# Designing an antibody against a DUF4279 domain-containing protein from Paenibacillus

Target sequence: MKKTNVMVEFIITGDELNPNMVTEKLEMIPHHNWLKGDAIPGKSLTRKDSCWIISTGYEESLDINEQLEKMINRLSKKTNVLKEIKAMYNLDFLFAIIVNVENNEKPSMYFDSRFIEFTNDIKSEFYIDLYIY

Starting antibody Fv, with heavy (HC) and light (LC) chains each numbered sequentially: VH: EVQLQESGPSLVKPSQTLSLTCSVTGDSVTDFLSSWIRKFPGNKLEYMGYIADGDGTIYHPSLKSRISITRDTSKNQYYLQLNSVTTEDTATYYCASTARGVWGAGTTVTVSS VL: DIVLTQSPATLSVTPGDSVSLSCRASQSVQDLLHWYQQKSHESPRLLIKYASQSVSGIPSRFSGSGSGTDFTLSINSVETEDFGMYFCQQNYTDSRTFGGGTKLEIK

The predicted pose of the binder on its target:
């Protein structure tokens, strides 16, 4: 029986960004990255901007804060660097919260003050993709 | 500040595995990109690869089949393993955090029968 | 794979001369090009990062310029401690290729 699961990704995008600069500056290897113009695997389209992504992966969870806290803990020492590269390279930051609800077991989706302060500090947006099965 | 020191054998026989250790002081090995670079006779440098947060690794494509970089956070060390060495692997090996401009002193390894 | 071609292979100068060292990439590396110095029996030392950005503790006589495929390291008024090898390195691809080096030596 499948169980409710959550994945959180932190996403950095930019039109002319080389993701290796992000990797070097943050000293973090991304789960996914590409350059503007790269082929999209299995499709006839190319990437419209450059991208750098780290992820918690999908985990069984009934509280999105479990994954949000993991992501923030990884990024918490990087705030000044994040602000620097965002300004220097005109980057956009985004948290993607992907929730798969199984067997009507709905997770807590509470945004605490730590998350709100962190995203505001680095000028990051977020969205939720909610899938109910 | 961060300091790096290589250790390991100075002589390795062909077909064996070269194993080196980098000892890190002044910071946690988990807090920077932990890389290995080597310098061949004739002053040619090669970036071999690195290990980062979450134990992700990136390797030079020509070495991918026989290189392994690992770490031990309890000892604050990271390691190079290079399998199936030949005399062409004779070089001075450096551990480094190139993003921070910090390098070890280097250790010369000769591959010879 | 990206090839970095450094020229000249050897440059003989007198202290006080101003010199330029060339690094040419086989394809664009944007500004992800760094310059290192290595003296005999020493580890490499980062001089210039991202083509033209200064590095703390490096004398101001070192400067870098260029982008894409053509890069230059300039040394204004060479000092005796500047003799040694100079390497460019790209971080655009995972191979993180070094150039073959330029030897700066006393005339």
């Amino acid at each position: 029986m499948k169980k409710t699961n959550v994945m959180v990704e932190f996403i950095i995008t930019g039109d002319e960004l080389n993701p290796n600069m992000v990797t070097e500056k943050l000293e973090m290897i991304p789960h996914h990255n590409w350059l503007k113009g790269d082929a999209i695997p299995g499709k006839s389209l190319t990437r419209k901007d450059s991208c750098w992504i780290i992820s918690t992966g999908y985990e069984e969870s009934l509280d999105i804060n479990e994954q949000l806290e993991k992501m923030i803990n990884r990024l918490s020492k990087k705030t000044n660097v994040l602000k620097e590269i965002k300004a220097m390279y005109n980057l956009d930051f985004l948290f993607a919260i992907i929730v798969n609800v199984e067997n009507n077991e709905k997770p807590s989706m509470y945004f605490d003050s730590r998350f709100i302060e962190f995203t505001n500090d680095i000028k990051s947006e977020f969205y939720i993709d909610l899938y109910i099965y | 500040e961060v300091q790096l020191q290589e250790s390991g054998p100075s002589l390795v026989k062909p077909s064996q595995t070269l194993s080196l250790t980098c000892s890190v002081t002044g910071d946690s090995v988990t807090d920077f990109l932990s890389s290995w670079i080597r310098k061949f006779p004739g002053n040619k440098l090669e970036y071999m690869g690195y290990i980062a947060d979450g134990d992700g690794t990136i390797y030079h494509p020509s070495l991918k089949s026989r290189i392994s970089i690992t770490r031990d956070t309890s000892k604050n060390q990271y390691y190079l393993q290079l399998n199936s060495v030949t005399t062409e692997d004779t070089a001075t090996y450096y551990c480094a955090s190139t993003a921070r401009g910090v390098w070890g002193a280097g250790t010369t390894v000769t591959v010879s029968s | 794979d990206i090839v970095l071609t450094q020229s000249p292979a050897t440059l003989s100068v007198t202290p006080g001369d101003s010199v330029s060292l060339s690094c040419r990439a086989s394809q664009s590396v944007q500004d992800l090009l760094h310059w290192y110095q290595q003296k005999s029996h020493e580890s490499p030392r980062l001089l210039i990062k991202y083509a033209s950005q200064s590095v703390s503790g490096i004398p101001s006589r070192f400067s870098g310029s260029g982008s894409g495929t053509d890069f230059t390291l300039s040394i204004n008024s060479v000092e005796t401690e500047d003799f040694g090898m100079y390497f460019c390195q790209q971080n655009y691809t995972d191979s993180r290729t070094f150039g073959g080096g330029t030897k700066l030596e006393i005339k």

Every structure and every effect on binding described here comes from computational prediction, not from measurement.

## 1. What happens with tyrosine in place of LC Leu32?

The mutant comes out far behind the starting design, our first reference, in the prediction. Leu32, in CDR-L1, rests against the target's Asn18 and Asn20. With tyrosine there, the model cannot place the antibody reliably. The longer, rigid ring may be too much for a spot that suits leucine.

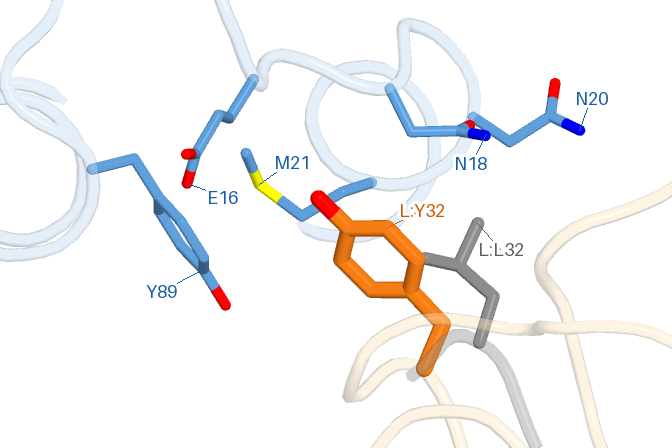
Tyrosine in place of LC Leu32, with the old side chain gray, the new one orange and target residues, including Asn18 and Asn20, blue. In every panel, a dashed line is a polar contact in that particular model; the text follows the consensus of the predictions, so the two can differ.

## 2. What does threonine in place of HC Ala99 do?

It finishes level with the reference in the prediction and is not kept. Like alanine, threonine at this CDR-H3 position lies against the target's Glu24, and it adds a hydrogen bond to target Glu27. Meanwhile HC Arg100 stops packing against that same Glu27, so gain and loss may cancel.

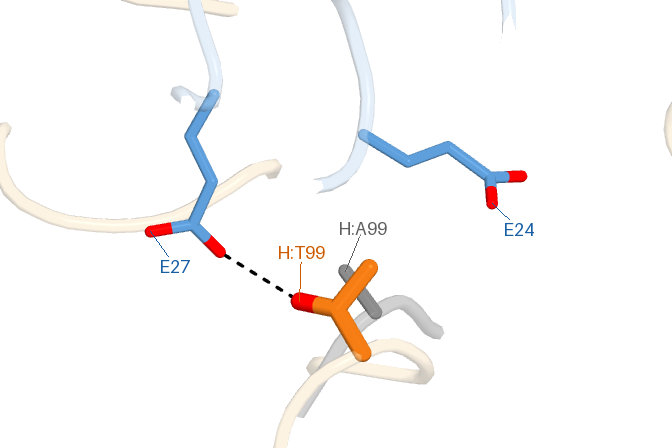
Threonine in place of HC Ala99, with target Glu24 and Glu27.

## 3. How about tyrosine in place of HC Leu33 and proline in place of HC Ser97?

The prediction puts this pair behind the reference. Leu33, in CDR-H1, sits against the target's Thr23, Glu24 and Glu27, while Ser97, in CDR-H3, only grazes Glu27. The mutant has no dependable binding pose. Tyrosine could crowd the target, or proline could distort its loop, and the two effects cannot be separated.

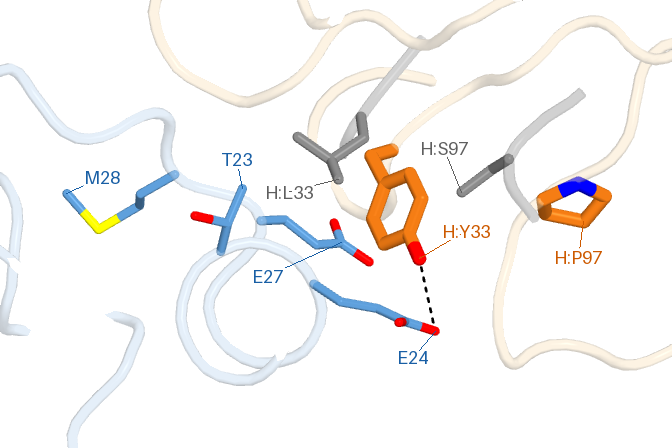
Tyrosine in place of HC Leu33 and proline in place of HC Ser97, with target Thr23, Glu24 and Glu27.

## 4. What follows from asparagine in place of LC His34 and lysine in place of LC Tyr50?

This mutant comes out behind in the prediction. His34, in CDR-L1, has only marginal contact with the target's Glu24. Tyr50, in CDR-L2, hydrogen-bonds to that glutamate and lies against target Met21 and Lys25. The mutant's placement is uncertain, but lysine gives up the broad ring and could bring like charge near Lys25. The asparagine may also contribute.

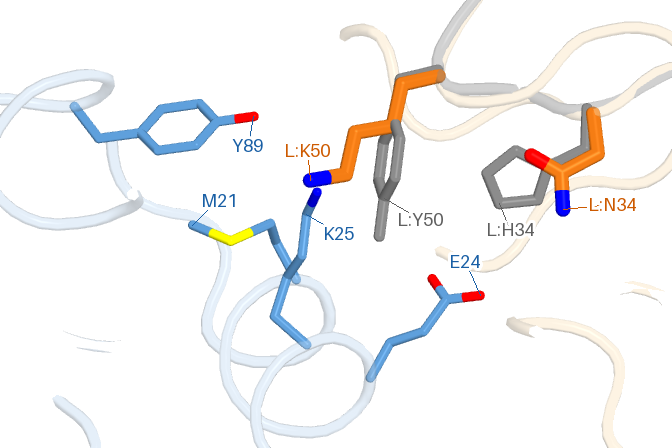
Lysine in place of LC Tyr50 and asparagine in place of LC His34, overlaid on the reference pose with target Met21, Glu24 and Lys25.

## 5. How does histidine in place of HC Leu33 fare alongside glutamate in place of LC Asp94?

Together they fall far behind the reference in the prediction. Leu33 offers a nonpolar surface to the target's Thr23, Glu24 and Glu27, and Asp94, in CDR-L3, brushes target Asn20. No trustworthy pose emerges for the mutant. A ring at HC position 33 may again fit poorly, although the longer acid on the LC could equally be responsible.

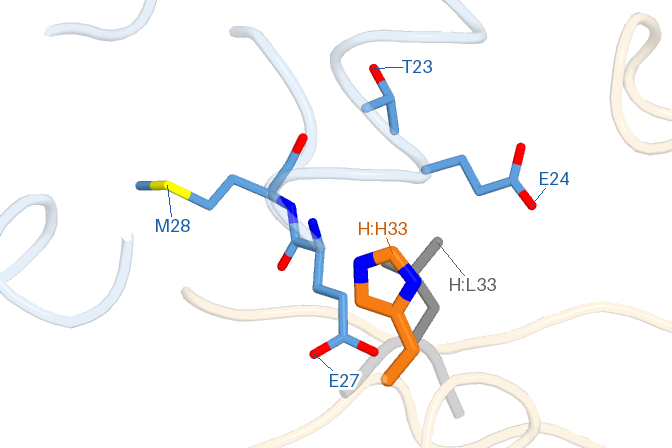
Histidine in place of HC Leu33, with target Thr23, Glu24 and Glu27.

## 6. What about alanine in place of HC Leu33 and methionine in place of LC Asn91?

The predicted result is about even, and the reference stays. Alanine keeps contact with the target's Glu27 but no longer reaches Thr23 or Glu24. In CDR-L3, methionine leans on target Glu24, giving up the hydrogen bonds of Asn91 to Glu24 and, through the backbone, to Asn20. LC Tyr50 also loses its bond to Glu24. Either these contacts are dispensable or the new packing compensates.

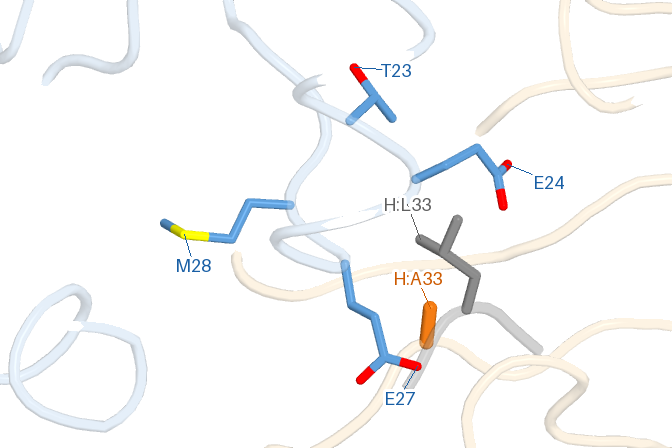
Alanine in place of HC Leu33, with target Thr23, Glu24 and Glu27.

## 7. What comes of serine in place of LC Asp31 and arginine in place of LC Tyr50?

In the prediction, the mutant ends up far behind. Asp31, in CDR-L1, hardly reaches the target's Tyr89, whereas Tyr50 engages target Met21, Glu24 and Lys25. The model finds no convincing arrangement for the new complex. Losing the tyrosine is the likelier cause given its larger role, but the serine cannot be ruled out.

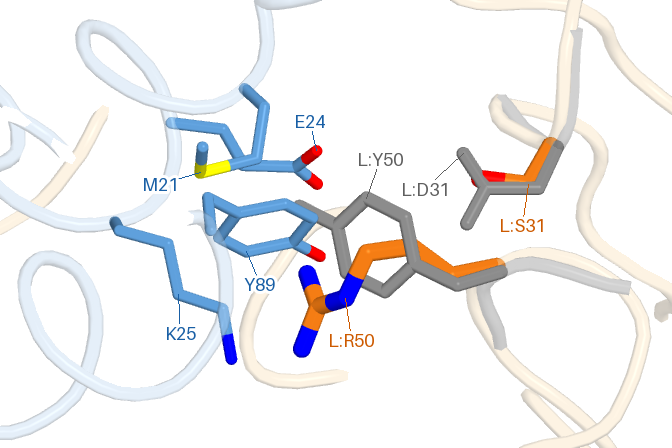
Arginine in place of LC Tyr50 and serine in place of LC Asp31, overlaid on the reference pose with target Met21, Glu24, Lys25 and Tyr89.

## 8. What is the effect of glutamate in place of HC Asp31 and tyrosine in place of LC Asp94?

The pair lands far behind the reference in the prediction. HC Asp31, in CDR-H1, forms a salt bridge with the target's Lys77, and LC Asp94 sits at the edge of target Asn20. The mutant's pose is unresolved. Glutamate preserves the charge but may misplace it, or tyrosine may be too bulky near Asn20.

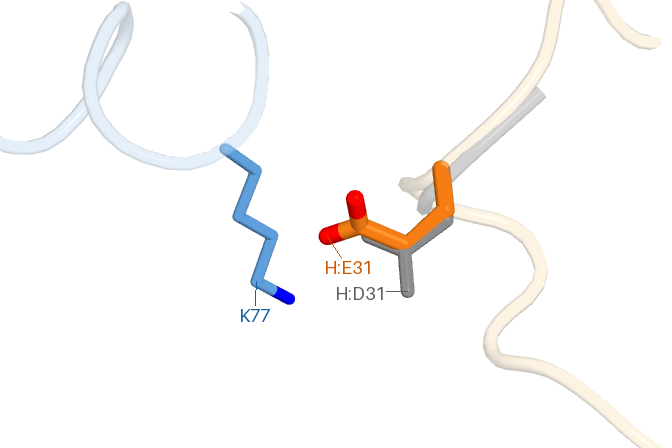
Glutamate in place of HC Asp31, overlaid on the reference pose with target Lys77.

## 9. Where do glutamate in place of HC Thr30 and glycine in place of LC Asn91 lead?

They leave the prediction essentially unchanged and are not carried forward. HC position 30, in CDR-H1, makes no lasting contact with either side chain. Glycine loses the hydrogen bonds of Asn91 to the target's Asn20 and Glu24 and only skims those residues. Taken with the methionine mutant, this suggests that Asn91 is not essential.

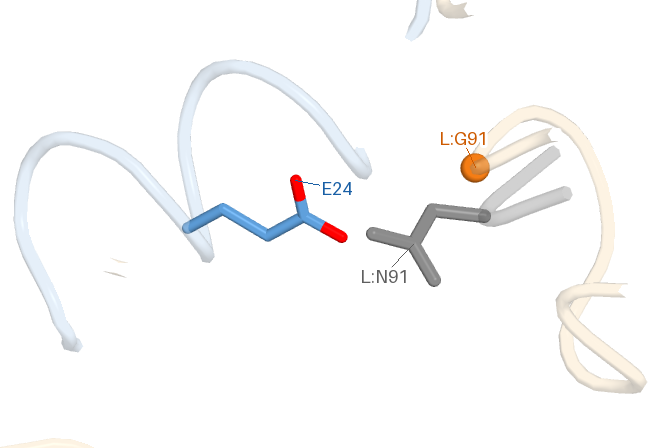
Glycine in place of LC Asn91, with target Glu24.

## 10. What happens with tryptophan in place of HC Asp31 and tyrosine in place of HC Arg100?

The mutant comes out behind in the prediction. In the reference, Asp31 pairs with the target's Lys77, while Arg100, in CDR-H3, lies along target Glu27 and forms a salt bridge with it. Neutral aromatic side chains cannot reproduce these charge pairs, which plausibly explains why the model settles on no clear pose. The share of each replacement is unknown.

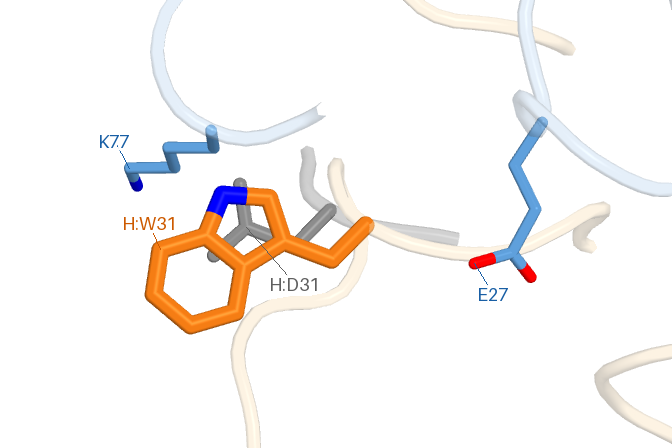
Tryptophan in place of HC Asp31, overlaid on the reference pose with target Glu27 and Lys77.

## 11. How do arginine in place of HC Gly56 and tyrosine in place of LC Arg96 fare?

This mutant comes out ahead in the prediction and becomes the reference. Gly56, in CDR-H2, scarcely meets the target's Ile29. Arginine stretches along target Ile29 and His31 and hydrogen-bonds to the backbone of Ile29 and Pro30, a natural role for a long side chain tipped with donors.

In CDR-L3, Arg96 has no stable contact, but tyrosine rests on the target's Glu24 and hydrogen-bonds to it. LC Tyr50 and LC Asn91 lose their bonds to Glu24, while LC Asp94 gains one to target Asn20. Both replacements fill unused positions, and either or both may account for the gain.

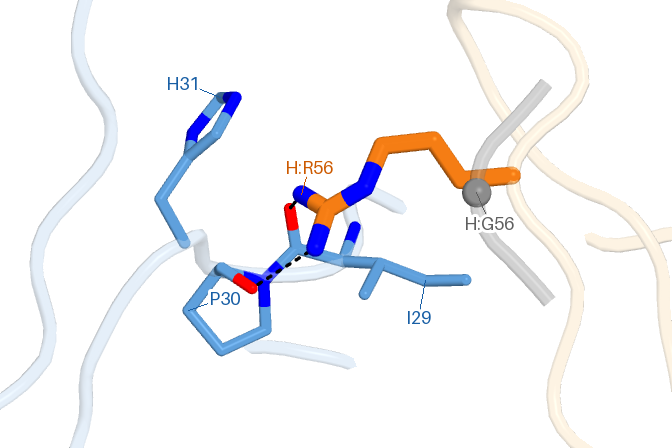
Arginine in place of HC Gly56, with target Ile29, Pro30 and His31.

## 12. What does leucine in place of LC Tyr50 do?

It drops far behind the new reference in the prediction. Tyr50 no longer hydrogen-bonds to the target's Glu24 in this reference, but still covers target Met21 and Lys25. With leucine, the model cannot position the antibody with any certainty. Since the lysine and arginine mutants also trail, the flat aromatic surface is probably what matters.

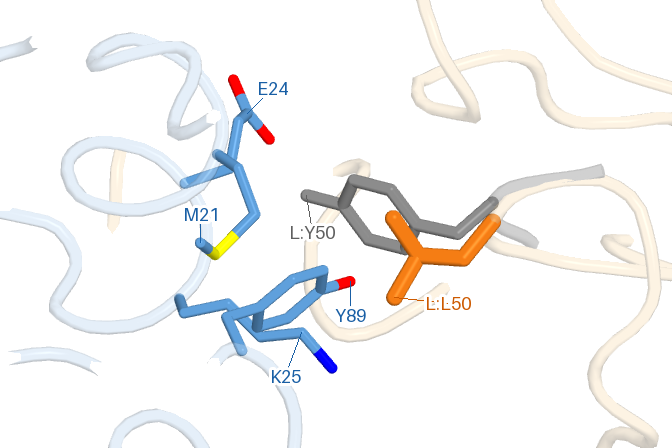
Leucine in place of LC Tyr50, overlaid on the reference pose with target Met21, Glu24 and Lys25.

## 13. How about glycine in place of HC Ala52?

The prediction puts it ahead, and it is carried forward. Ala52, in CDR-H2, presses on the target's Ile29, which glycine only brushes. HC Leu33 also loses a backbone hydrogen bond to target Glu27. These contacts do not explain the gain, though extra room or flexibility may help the loop settle.

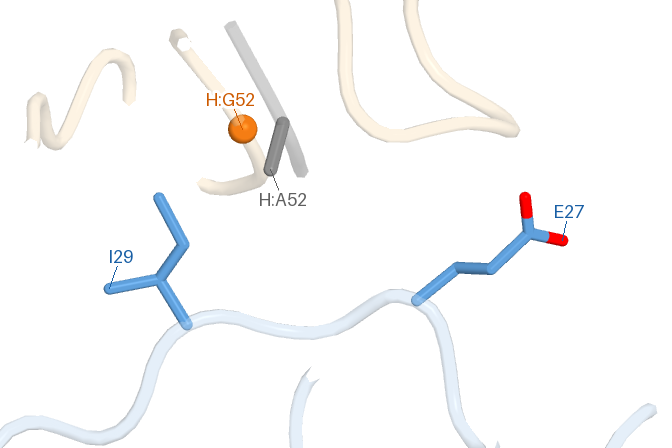
Glycine in place of HC Ala52, with target Glu27 and Ile29.

## 14. What follows from leucine in place of HC Phe32 and aspartate in place of HC Gly54?

The pair comes out far ahead in the prediction, giving a new reference. In CDR-H1, leucine is as peripheral to the target's Glu27 as phenylalanine is. In CDR-H2, Gly54 has no persistent contact, whereas aspartate lies against target Arg74 and forms a salt bridge, joining HC Asp53 at that positive charge. Asp53 also gains packing against target Met28, and HC Leu33 recovers its backbone bond to Glu27. The added charge pair is an appealing explanation, but neither replacement is tested alone.

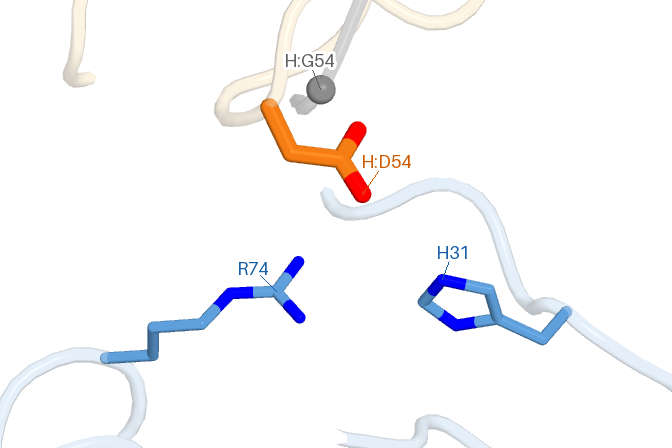
Aspartate in place of HC Gly54, with target His31 and Arg74.

## 15. What is the effect of valine in place of HC Asp53?

The mutant finishes far behind the reference in the prediction. Valine keeps the contact with the target's Met28 but cannot form the salt bridge to Arg74. HC Asp54 also stops packing against Arg74, and HC Arg56 loses hydrogen bonds to target His31 and the Ile29 backbone. Asp53 therefore seems to both supply charge and hold CDR-H2 in position.

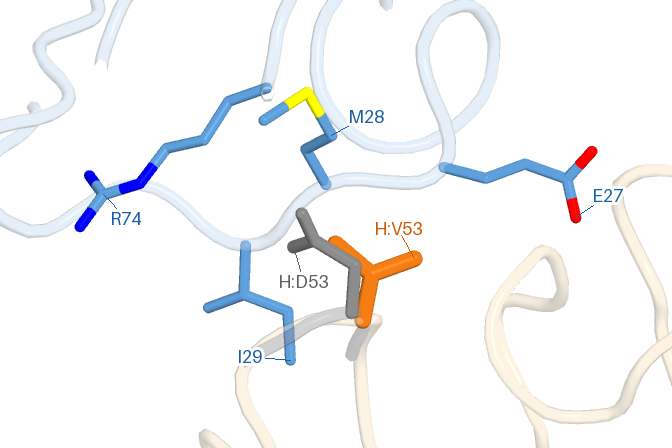
Valine in place of HC Asp53, with target Met28, Ile29 and Arg74.

## 16. What comes of valine in place of HC Ile58 and phenylalanine in place of LC Tyr92?

The mutant roughly ties with the reference in the prediction and is not adopted. Valine, in CDR-H2, meets the target's Ile29 as isoleucine does. Phenylalanine, in CDR-L3, retains the packing against target Asn18 and the backbone hydrogen bond to Asn20, though the backbone bond to Asn18 disappears. Neither the isoleucine's extra carbon nor the tyrosine's hydroxyl seems to matter much.

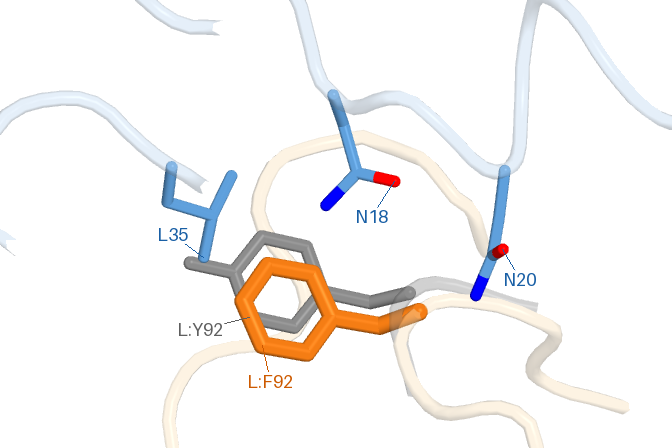
Phenylalanine in place of LC Tyr92, with target Asn18, Asn20 and Leu35.

## What does this target want from a binder?

The best design is mutant 14, which carries HC Leu32, Gly52, Asp54 and Arg56 together with LC Tyr96. It comes out far ahead of the start in the prediction, with a confidently modelled interface.

Final sequence: VH: EVQLQESGPSLVKPSQTLSLTCSVTGDSVTDLLSSWIRKFPGNKLEYMGYIGDDDRTIYHPSLKSRISITRDTSKNQYYLQLNSVTTEDTATYYCASTARGVWGAGTTVTVSS VL: DIVLTQSPATLSVTPGDSVSLSCRASQSVQDLLHWYQQKSHESPRLLIKYASQSVSGIPSRFSGSGSGTDFTLSINSVETEDFGMYFCQQNYTDSYTFGGGTKLEIK

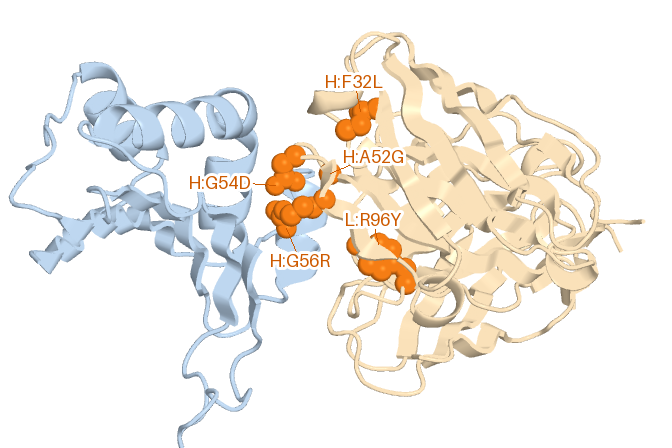
The final complex, with the target pale blue, the binder pale orange and side chains that differ from the start as orange spheres.

On the HC, the predictions favor complementary charges: Asp53 and probably Asp54 at the target's Arg74, Asp31 at its Lys77, and Arg100 at its Glu27. Around target Ile29, they favor glycine at HC position 52 and a long hydrogen-bond donor such as Arg56, with HC Tyr50 and Ile58 supplying nonpolar contact.

On the LC, they favor the Tyr50 ring over the target's Met21 and Lys25, and the compact Leu32 beside its Asn18 and Asn20. LC Tyr96, which bonds to target Glu24, also belongs to the favored combination. LC positions 91 and 92 and HC positions 58 and 99 appear more forgiving.

The clearest things to avoid, according to the predictions, are losing the acid at HC position 53, losing the ring at LC position 50 and putting tyrosine at LC position 32. Rings at HC position 33 and larger side chains at LC position 94 also look unfavorable, though that evidence comes only from paired replacements.